The target was a quercetin dioxygenase-like cupin family protein from Inhella.

Target sequence, whose residues are named without a chain prefix: MITNANQSSWALQTRQVVNHRVHQAQTLAVQSGRLWLTGAGRLDAPAQDFVLERGQTLRLEPGQSVLIEALQPSDFLLAESL

Starting antibody Fv, with heavy (HC) and light (LC) chains each numbered sequentially: VH: EVQLQQSGPELVKPGASVKMSCKASGYTFTEQFMHWVKQKPGQGLEWIGYIFPLADNAKYNEKFKGKATLTSDKSSSTAYMELSSLTSEDSAVYYCARDAYLDYWGQGTLVTVSA VL: DIVMTQSPATLSVTPGDRVSLSCRASQSIGDYLHWYRQKSHESPRLLIKYASTRVSGIPSRFSGSGSGSDFTLSINSVEPEDVGVYYCQNDYGYVLTFGSGTKLEIK

Predicted complex (target, then binder):
């Protein structure tokens, strides 16, 4: 993980998992590889999951917890949303 | 409607620098990658690199490191590319293209380096 | 870098012909391949994403097939408006690379 102001860079190997708690609005941006994201479910809704390919982004909201799994060697950014 | 409007053509001397722009509209500029592509007259396409404006994160094709510099201005939704130390090999049309599958392209900026 | 090899370099056809354009990657890239058409004096336009998925607004006469390292763009009945240069593009590697293009002409 490499961190600059308002952003962090991540590199995960295949099957590595990160549990990420979102403290402020962020955008996840896939630079290379493929990620599987799973959010926590609620009593009245199932957990949502997403597969993100290179060049795809996902907005993350404060209070979310997401599991981020690399389906292949992957690089991504977490950047504060405006 | 997504639109990418590029700056006008440039005629420049060898050894100079040029900075061109790509103004985006119709989507959230800061949250999408912006790619740059070179096309010499009558030739194919060559990827230069990209910038992710939200993070000011740029990545380059090794061939263009030291030649191209990618920046952006989030407040004006504008991506920039500066080309330095121009030679006749830099004479080309330069495109910006929005990421994912390069689904939207600007109209191109023609750069002509006079011999 | 992944080298993309397109053939033929030029293809001269009569309207109504069925044509196939070839693209070969120097290594397996799964289905991470896109096809573009560039008409004279225009920007490239995305036709097919992920080897076989036609982009909205692209006529059904265009189709893509293949996976791994060998890919084909097919036009089942060429129309005069299809004249242009067709490029394939690798989207698997860190560096995006394009083929040299196939020029489609009407005889």
């Amino acid at each position: 993980m490499i961190t600059n102001a308002n952003q962090s860079s991540w590199a995960l190997q295949t099957r590595q998992v990160v549990n990420h708690r979102v403290h402020q609005a962020q955008t996840l941006a896939v630079q290379s590889g493929r990620l599987w994201l799973t959010g926590a479910g609620r009593l009245d809704a199932p957990a949502q999951d997403f597969v993100l390919e290179r060049g795809q982004t996902l907005r993350l909201e404060p209070g979310q917890s997401v599991l981020i799994e690399a389906l292949q060697p992957s690089d991504f950014l977490l950047a504060e949303s405006l | 409607e997504v639109q990418l409007q590029q700056s006008g053509p440039e005629l420049v001397k060898p050894g100079a620098s040029v900075k061109m722009s790509c103004k985006a509209s119709g989507y959230t500029f800061t949250e999408q990658f912006m790619h740059w592509v070179k096309q010499k007259p009558g030739q194919g396409l060559e990827w230069i690199g990209y910038i992710f404006p939200l993070a000011d994160n740029a990545k380059y094709n090794e061939k263009f490191k030291g030649k191209a510099t990618l920046t952006s201005d989030k407040s004006s939704s504008t991506a920039y590319m500066e080309l330095s130390s121009l030679t006749s090999e830099d004479s080309a049309v330069y495109y910006c293209a929005r990421d994912a599958y390069l689904d939207y392209w600007g109209q191109g900026t023609l750069v002509t380096v006079s011999a | 870098d992944i080298v993309m090899t397109q053939s033929p370099a030029t293809l001269s056809v009569t309207p109504g012909d069925r044509v196939s354009l070839s693209c070969r990657a120097s290594q397996s890239i799964g289905d991470y391949l896109h096809w573009y058409r560039q008409k004279s004096h225009e920007s490239p336009r995305l036709l097919i994403k992920y080897a076989s998925t036609r982009v909205s607004g692209i006529p059904s006469r265009f189709s893509g097939s293949g996976s791994g390292s060998d890919f084909t763009l097919s036009i089942n009945s060429v129309e005069p408006e299809d004249v242009g240069v067709y490029y394939c593009q690798n989207d698997y590697g860190y560096v995006l690379t394009f083929g040299s293009g196939t020029k489609l002409e009407i005889k």

Every structure and outcome here came from computational prediction, and none was confirmed by experiment.

The first trial checked asparagine in place of HC Leu54 and glutamine in place of LC Leu96, and the pair looked like a large downgrade in predicted binding. HC Leu54, in CDR-H2, had rested against Thr27 and the target's last stretch, Ala79 to Leu82, while LC Leu96, in CDR-L3, lay against Arg54. The variant could not be placed reliably on the target. Trading nonpolar side chains for amides probably cost hydrophobic contact, though this trial could not apportion the loss. The starting design remained the reference, the best design so far.

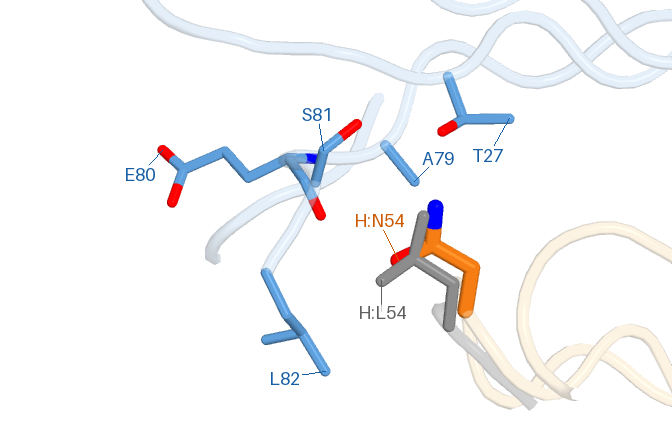
Asparagine (orange) in place of HC Leu54 (gray), laid onto the earlier pose, with target Thr27 and Ala79 to Leu82 in blue. Dashes in these pictures mark polar contacts in a single prediction; the text counts only contacts that most of the models share.

With tyrosine swapped in for LC Asp91, the design ended up a stronger predicted binder. The aspartate, in CDR-L3, had formed a salt bridge with Arg54, in a target loop. Tyrosine instead lay against that arginine and hydrogen-bonded to its backbone, and the backbones of LC Gly93 and LC Tyr94 gained hydrogen bonds to it too. In this setting, those interactions apparently outweighed the charge pair and some contact lost by CDR-H2. The variant became the reference.

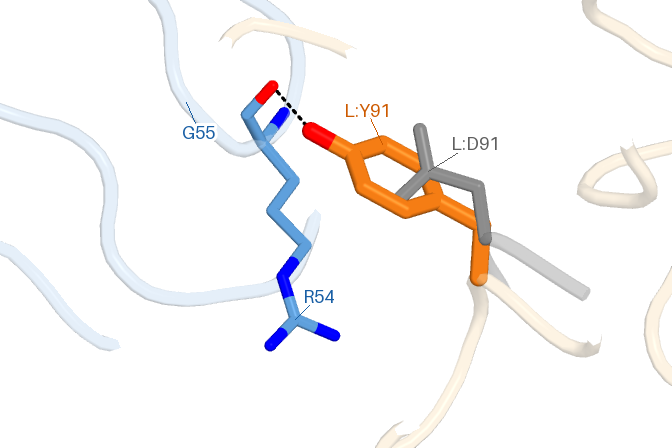
Tyrosine in place of LC Asp91, with target Arg54 and Gly55.

Binding was next evaluated for glutamine in place of both HC Phe52 and HC Ala55, which hurt it badly in the prediction. The phenylalanine had covered Ala29, Thr57 and Leu77 on the target's strands, and the alanine's backbone had hydrogen-bonded to Gln7. No dependable pose emerged. A flexible amide is probably a poor substitute for a ring on this largely nonpolar patch, but extra bulk at HC 55 may also have mattered. Neither mutation was kept.

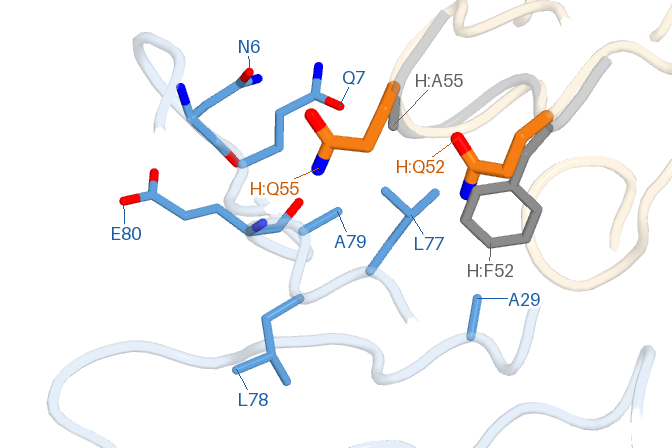
Glutamines in place of HC Phe52 and HC Ala55, laid onto the earlier pose, near target Gln7, Ala29 and Leu77.

Swapping in asparagine for HC Leu54 alone left a much weaker predicted binder, and the reference stood. The leucine had touched Thr27 and Ala79, and without it the complex again could not be modelled with confidence. This mutation was therefore enough to do the damage by itself. Asparagine is close to leucine in size, which suggests that the site needed nonpolar character.

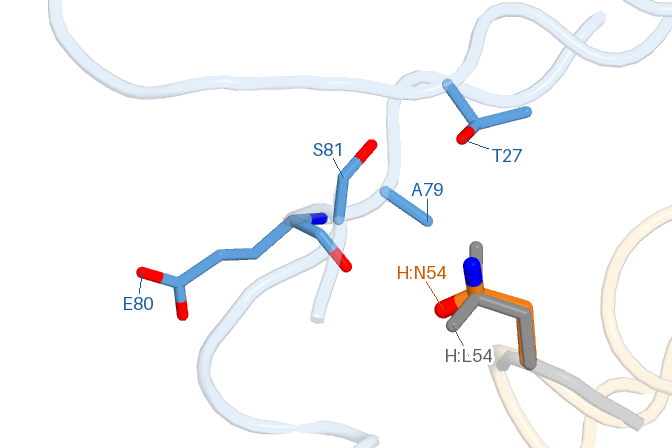
Asparagine in place of HC Leu54, with target Thr27, Ala79, Glu80 and Ser81.

The variant with tryptophan in place of LC Tyr91 showed essentially unchanged predicted binding. The larger ring still lay against Arg54, kept a backbone hydrogen bond with it and reached Gly55. The bonds from LC Gly93 and LC Tyr94 to Arg54 disappeared, while contact grew elsewhere, including between HC Phe33 and Thr57. Gains and losses seemed to cancel, and tyrosine stayed.

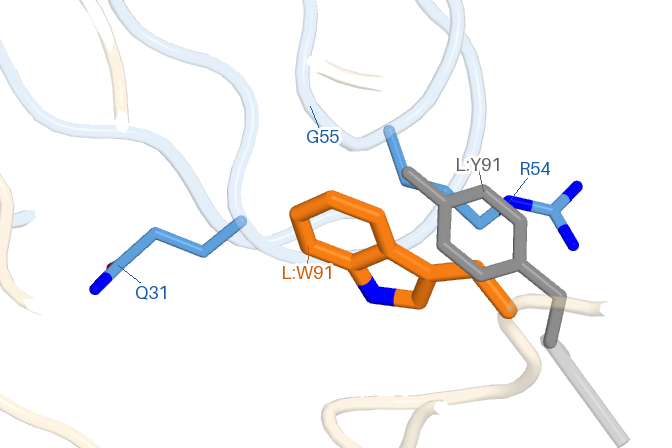
Tryptophan in place of LC Tyr91, with target Gln31, Arg54 and Gly55.

Per the model, isoleucine in place of both HC Phe52 and HC Ala100 probably impaired recognition severely. The ring's contacts with Ala29, Thr57 and Leu77, and that of the CDR-H3 alanine with Gly55, gave way to an uncertain pose. Both replacements were hydrophobic, so shape was the likelier problem: a branched side chain may not cover a flat ring's footprint, or may crowd the space beside Gly55. The pair was discarded.

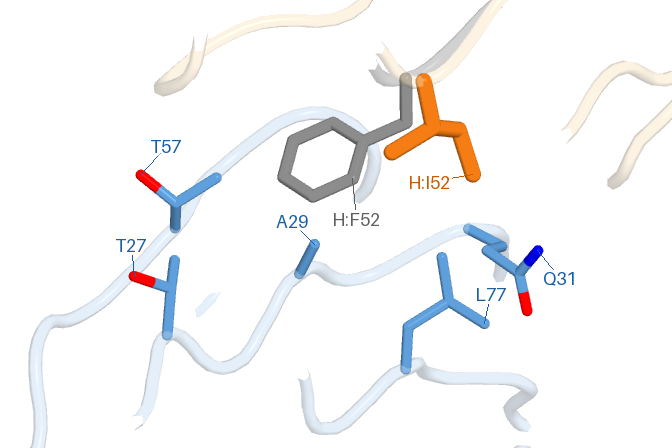
Isoleucine in place of HC Phe52, laid onto the earlier pose, with target Ala29, Thr57 and Leu77.

Glutamate in place of HC Gln32 was checked with aspartate in place of LC Tyr91, and together they looked like a downgrade in computed binding. The CDR-H1 glutamine had only grazed Gly55 and Thr57, and glutamate made no lasting contact. Aspartate restored the salt bridge to Arg54, but the tyrosine's contacts and the neighbouring backbone hydrogen bonds were lost. Undoing the earlier gain could explain the result, although the glutamate's share was unknown. The reference was retained.

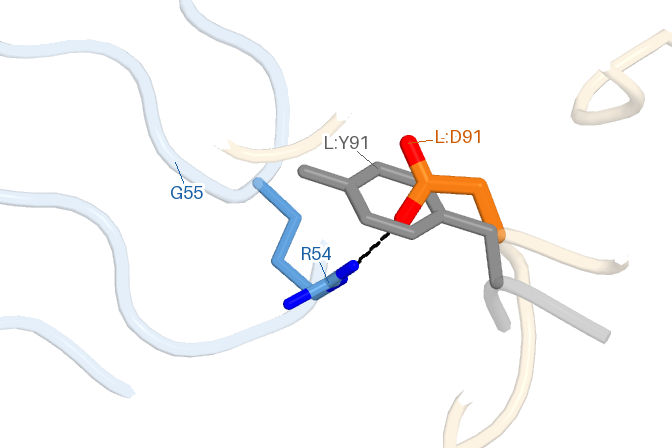
Aspartate in place of LC Tyr91, with target Arg54 and Gly55.

With proline in place of HC Ala100 and arginine in place of LC Tyr92, the design came out a stronger predicted binder and became the reference. Proline only brushed Gly55 and Gln56, where alanine had sat against Gly55. The arginine, like the tyrosine before it, scarcely reached Arg54 and Gln72. HC Leu54 regained contact with Glu80, but the contacts did little to explain the improvement. Proline restricts the backbone and may have steadied CDR-H3, though neither mutation was tested alone.

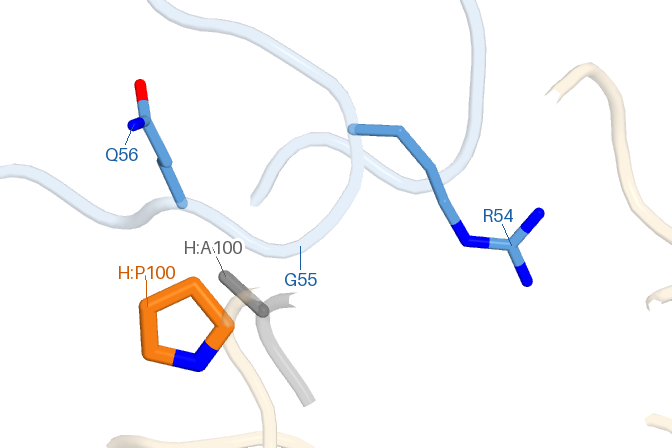
Proline in place of HC Ala100, with target Arg54, Gly55 and Gln56.

Binding was evaluated for threonine in place of HC Asp56, which was predicted neither to help nor to hurt. Although this position lay in CDR-H2 between residues that touched the target, neither side chain made a persistent contact. Its charge apparently mattered little, and aspartate was left in place.

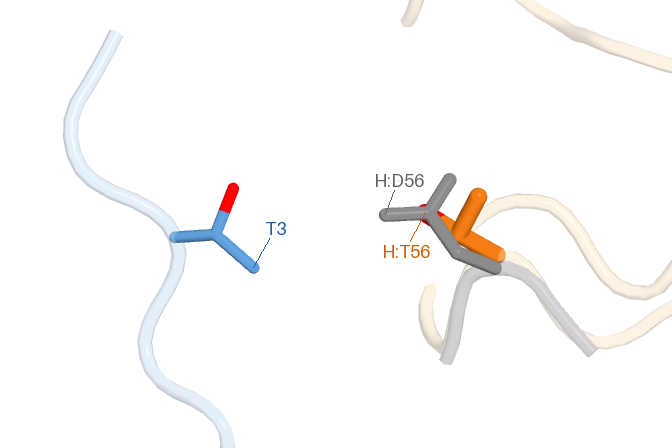
Threonine in place of HC Asp56, with target Thr3.

Swapping in alanine for LC Tyr32 and threonine for LC Tyr94 left a stronger predicted binder. LC Tyr32, in CDR-L1, had hydrogen-bonded to Glu53, whereas alanine made no consistent contact. LC Tyr94 had engaged Asp75 and bonded through its backbone to Arg54, which threonine merely skimmed. Meanwhile HC Thr30 gained contact with Leu82, and HC Tyr50 with Gln31. Removing the bulky rings may have let the heavy chain settle better, though the credit could not be divided. Both mutations entered the reference.

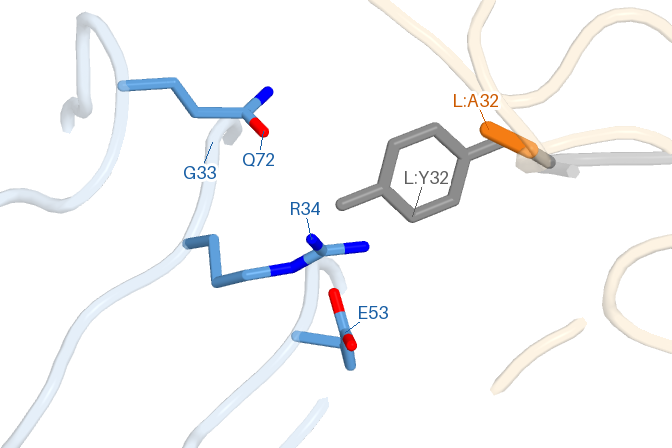
Alanine in place of LC Tyr32, with target Arg34, Glu53 and Gln72.

The variant with aspartate in place of LC Tyr91 and tyrosine in place of LC Arg92 showed reduced predicted binding and was set aside. Aspartate paired with Arg54, the restored tyrosine lay against Gln72 and Pro73, and the heavy chain gained polar bonds to Glu53 and Arg54. However, HC Thr30 lost Leu82, HC Glu31 lost its backbone hydrogen bond to Thr57, and HC Leu54 lost Ala79. The binder seemed to have shifted, with the new bonds failing to repay the heavy chain's looser hold on the strands and tail.

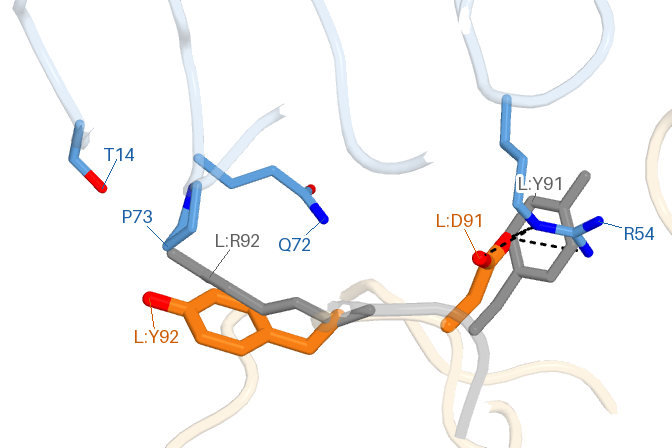
Aspartate in place of LC Tyr91 and tyrosine in place of LC Arg92, with the old binder laid onto the new pose beside target Arg54, Gln72 and Pro73.

Per the model, aspartate in place of both HC Glu31 and LC Tyr91 probably left recognition intact. The shorter acid in CDR-H1 preserved the salt bridge to Arg59 and the backbone hydrogen bond to Thr57. LC Asp91 and HC Asp99 both formed salt bridges with Arg54, perhaps offsetting the loss of the ring and of HC Tyr50's contact with Gln31. Tyrosine's advantage at LC 91 thus appeared to depend on its surroundings. The reference did not change.

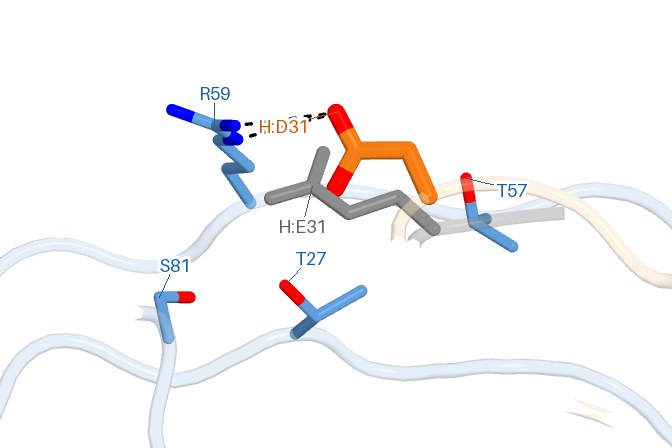
Aspartate in place of HC Glu31, with target Thr27, Thr57 and Arg59.

Tryptophan in place of LC Tyr91 was checked again on this newer reference, and looked like a wash for predicted binding. It lay against Arg54 without tyrosine's hydrogen bond, while HC Leu54 lost contact with Thr27 and HC Ala55 no longer rested on Gln7. That hydrogen bond therefore seemed dispensable, but the larger ring offered no benefit and was not adopted.

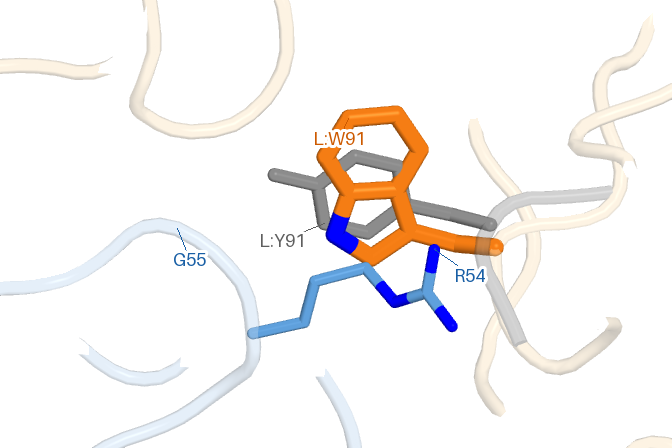
Tryptophan in place of LC Tyr91, with target Arg54 and Gly55.

With isoleucine in place of HC Glu31 and glutamine in place of LC Tyr91, the design ended up a weaker predicted binder. Glutamine reproduced tyrosine's contacts with Arg54. Isoleucine touched Thr27 and kept the backbone bond to Thr57, but could not form the salt bridge to Arg59, and HC Thr30 and HC Leu54 also lost contacts. Since aspartate had been tolerated at HC 31, the missing charge was a plausible cause, though not an isolated one. Neither mutation was carried forward.

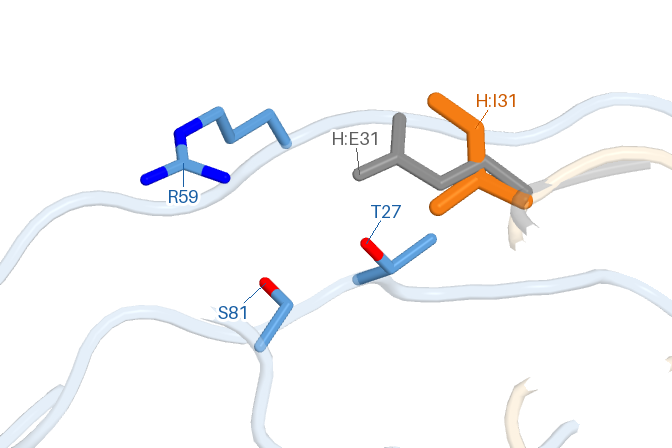
Isoleucine in place of HC Glu31, with target Thr27, Arg59 and Ser81.

Binding was evaluated for tyrosine in place of HC Asn57 and glutamate in place of HC Asp99, a combination predicted to hurt it greatly. Tyrosine kept the CDR-H2 asparagine's contact with Leu77 but lost its hydrogen bond to Gln31. Glutamate, in CDR-H3, met Gly55 as aspartate had. The bond from HC Glu31 to Thr57 and the contact of HC Leu54 with Ser81 also vanished. Either larger side chain might have disturbed the fit, and both were dropped.

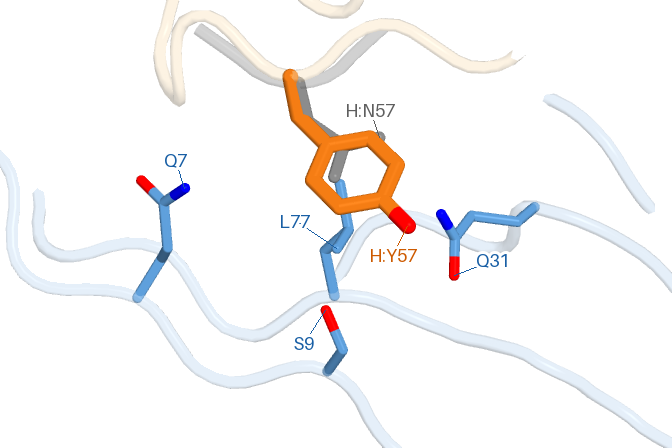
Tyrosine in place of HC Asn57, with target Gln7, Gln31 and Leu77.

Swapping in leucine for HC Phe33 and arginine for LC Leu96 left a far weaker predicted binder, with no trustworthy pose. The CDR-H1 phenylalanine had spanned Ala29, Val30, Gln31 and Gly55, an area that leucine would probably cover less fully. Arginine also put a positive charge where LC Leu96 had touched Arg54, inviting repulsion. Either could have been responsible, and the reference stood.

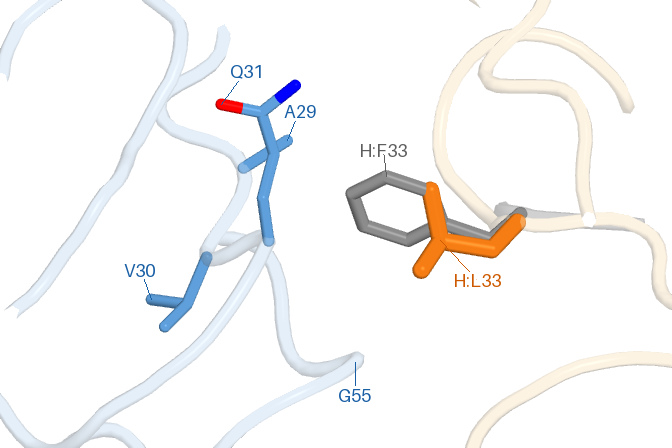
Leucine in place of HC Phe33, laid onto the earlier pose, with target Ala29, Val30, Gln31 and Gly55.

The variant with tyrosine in place of HC Phe52 and glycine in place of HC Pro100 showed sharply reduced predicted binding and was not kept. Tyrosine still covered Ala29, Thr57 and Leu77. Glycine lost proline's faint contacts, HC Asp99 came away from Gly55, and HC Leu54 from Glu80. These modest changes did not fully explain so large a drop. A more flexible CDR-H3 or a poorly accommodated hydroxyl at HC 52 may have contributed.

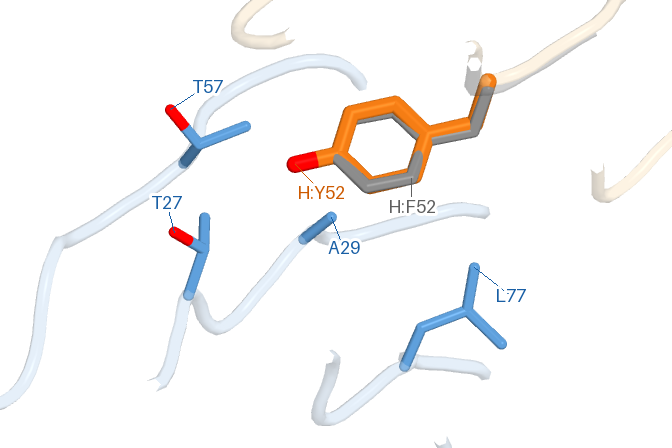
Tyrosine in place of HC Phe52, with target Ala29, Thr57 and Leu77.

Per the model, phenylalanine in place of LC Tyr50 and serine in place of LC Tyr91 probably left recognition as it was. The CDR-L2 ring lay against Glu53 with or without its hydroxyl. Serine hardly reached Arg54, LC Gly93 lost its bond to that residue, and HC Tyr50 no longer rested on Gln31. HC Asp99, however, gained a salt bridge with Arg54, which may have compensated. The reference was retained.

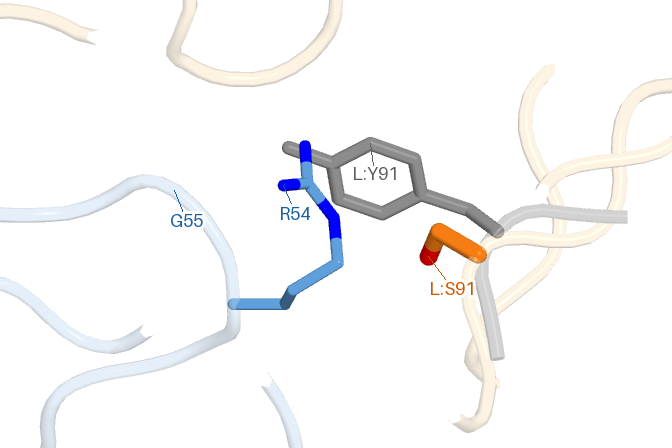
Serine in place of LC Tyr91, with target Arg54 and Gly55.

The best design overall was the reference from the tenth trial, carrying HC Pro100 and LC Ala32, Tyr91, Arg92 and Thr94. It had a confidently modelled interface and was predicted to bind far better than the starting design.

Final sequence: VH: EVQLQQSGPELVKPGASVKMSCKASGYTFTEQFMHWVKQKPGQGLEWIGYIFPLADNAKYNEKFKGKATLTSDKSSSTAYMELSSLTSEDSAVYYCARDPYLDYWGQGTLVTVSA VL: DIVMTQSPATLSVTPGDRVSLSCRASQSIGDALHWYRQKSHESPRLLIKYASTRVSGIPSRFSGSGSGSDFTLSINSVEPEDVGVYYCQNYRGTVLTFGSGTKLEIK

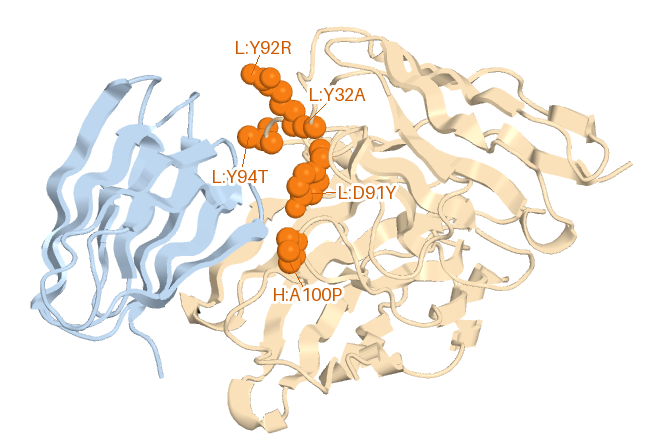
The whole final complex, with the target pale blue, the binder pale orange and the side chains that differ from the start as orange spheres.

The predictions favored a nonpolar heavy-chain core against the target's strands: phenylalanine at HC 33 over Ala29 to Gln31 and Gly55, phenylalanine at HC 52 over Ala29, Thr57 and Leu77, and leucine at HC 54 against Thr27 and Ala79 to Leu82. The case for the leucine was firmest, since the phenylalanines were only replaced alongside other mutations. Around this core, the favored designs had an acid at HC 31 facing Arg59, and HC Asn57 and HC Tyr50 hydrogen-bonding to Gln31.

At target Arg54, the predictions favored leucine at LC 96 and an aromatic ring at LC 91, although aspartate or serine there held level in some combinations where HC Asp99 paired with the arginine. They also favored HC Pro100 together with LC Arg92, and small side chains at LC 32 and LC 94 as a pair. The clearest thing to avoid was the polar asparagine at HC 54. Combinations that replaced either core phenylalanine or LC Leu96, removed the acid at HC 31, or enlarged HC 57 and HC 99 were also disfavored, as was gaining polar bonds around Arg54 at the expense of the heavy chain's fit.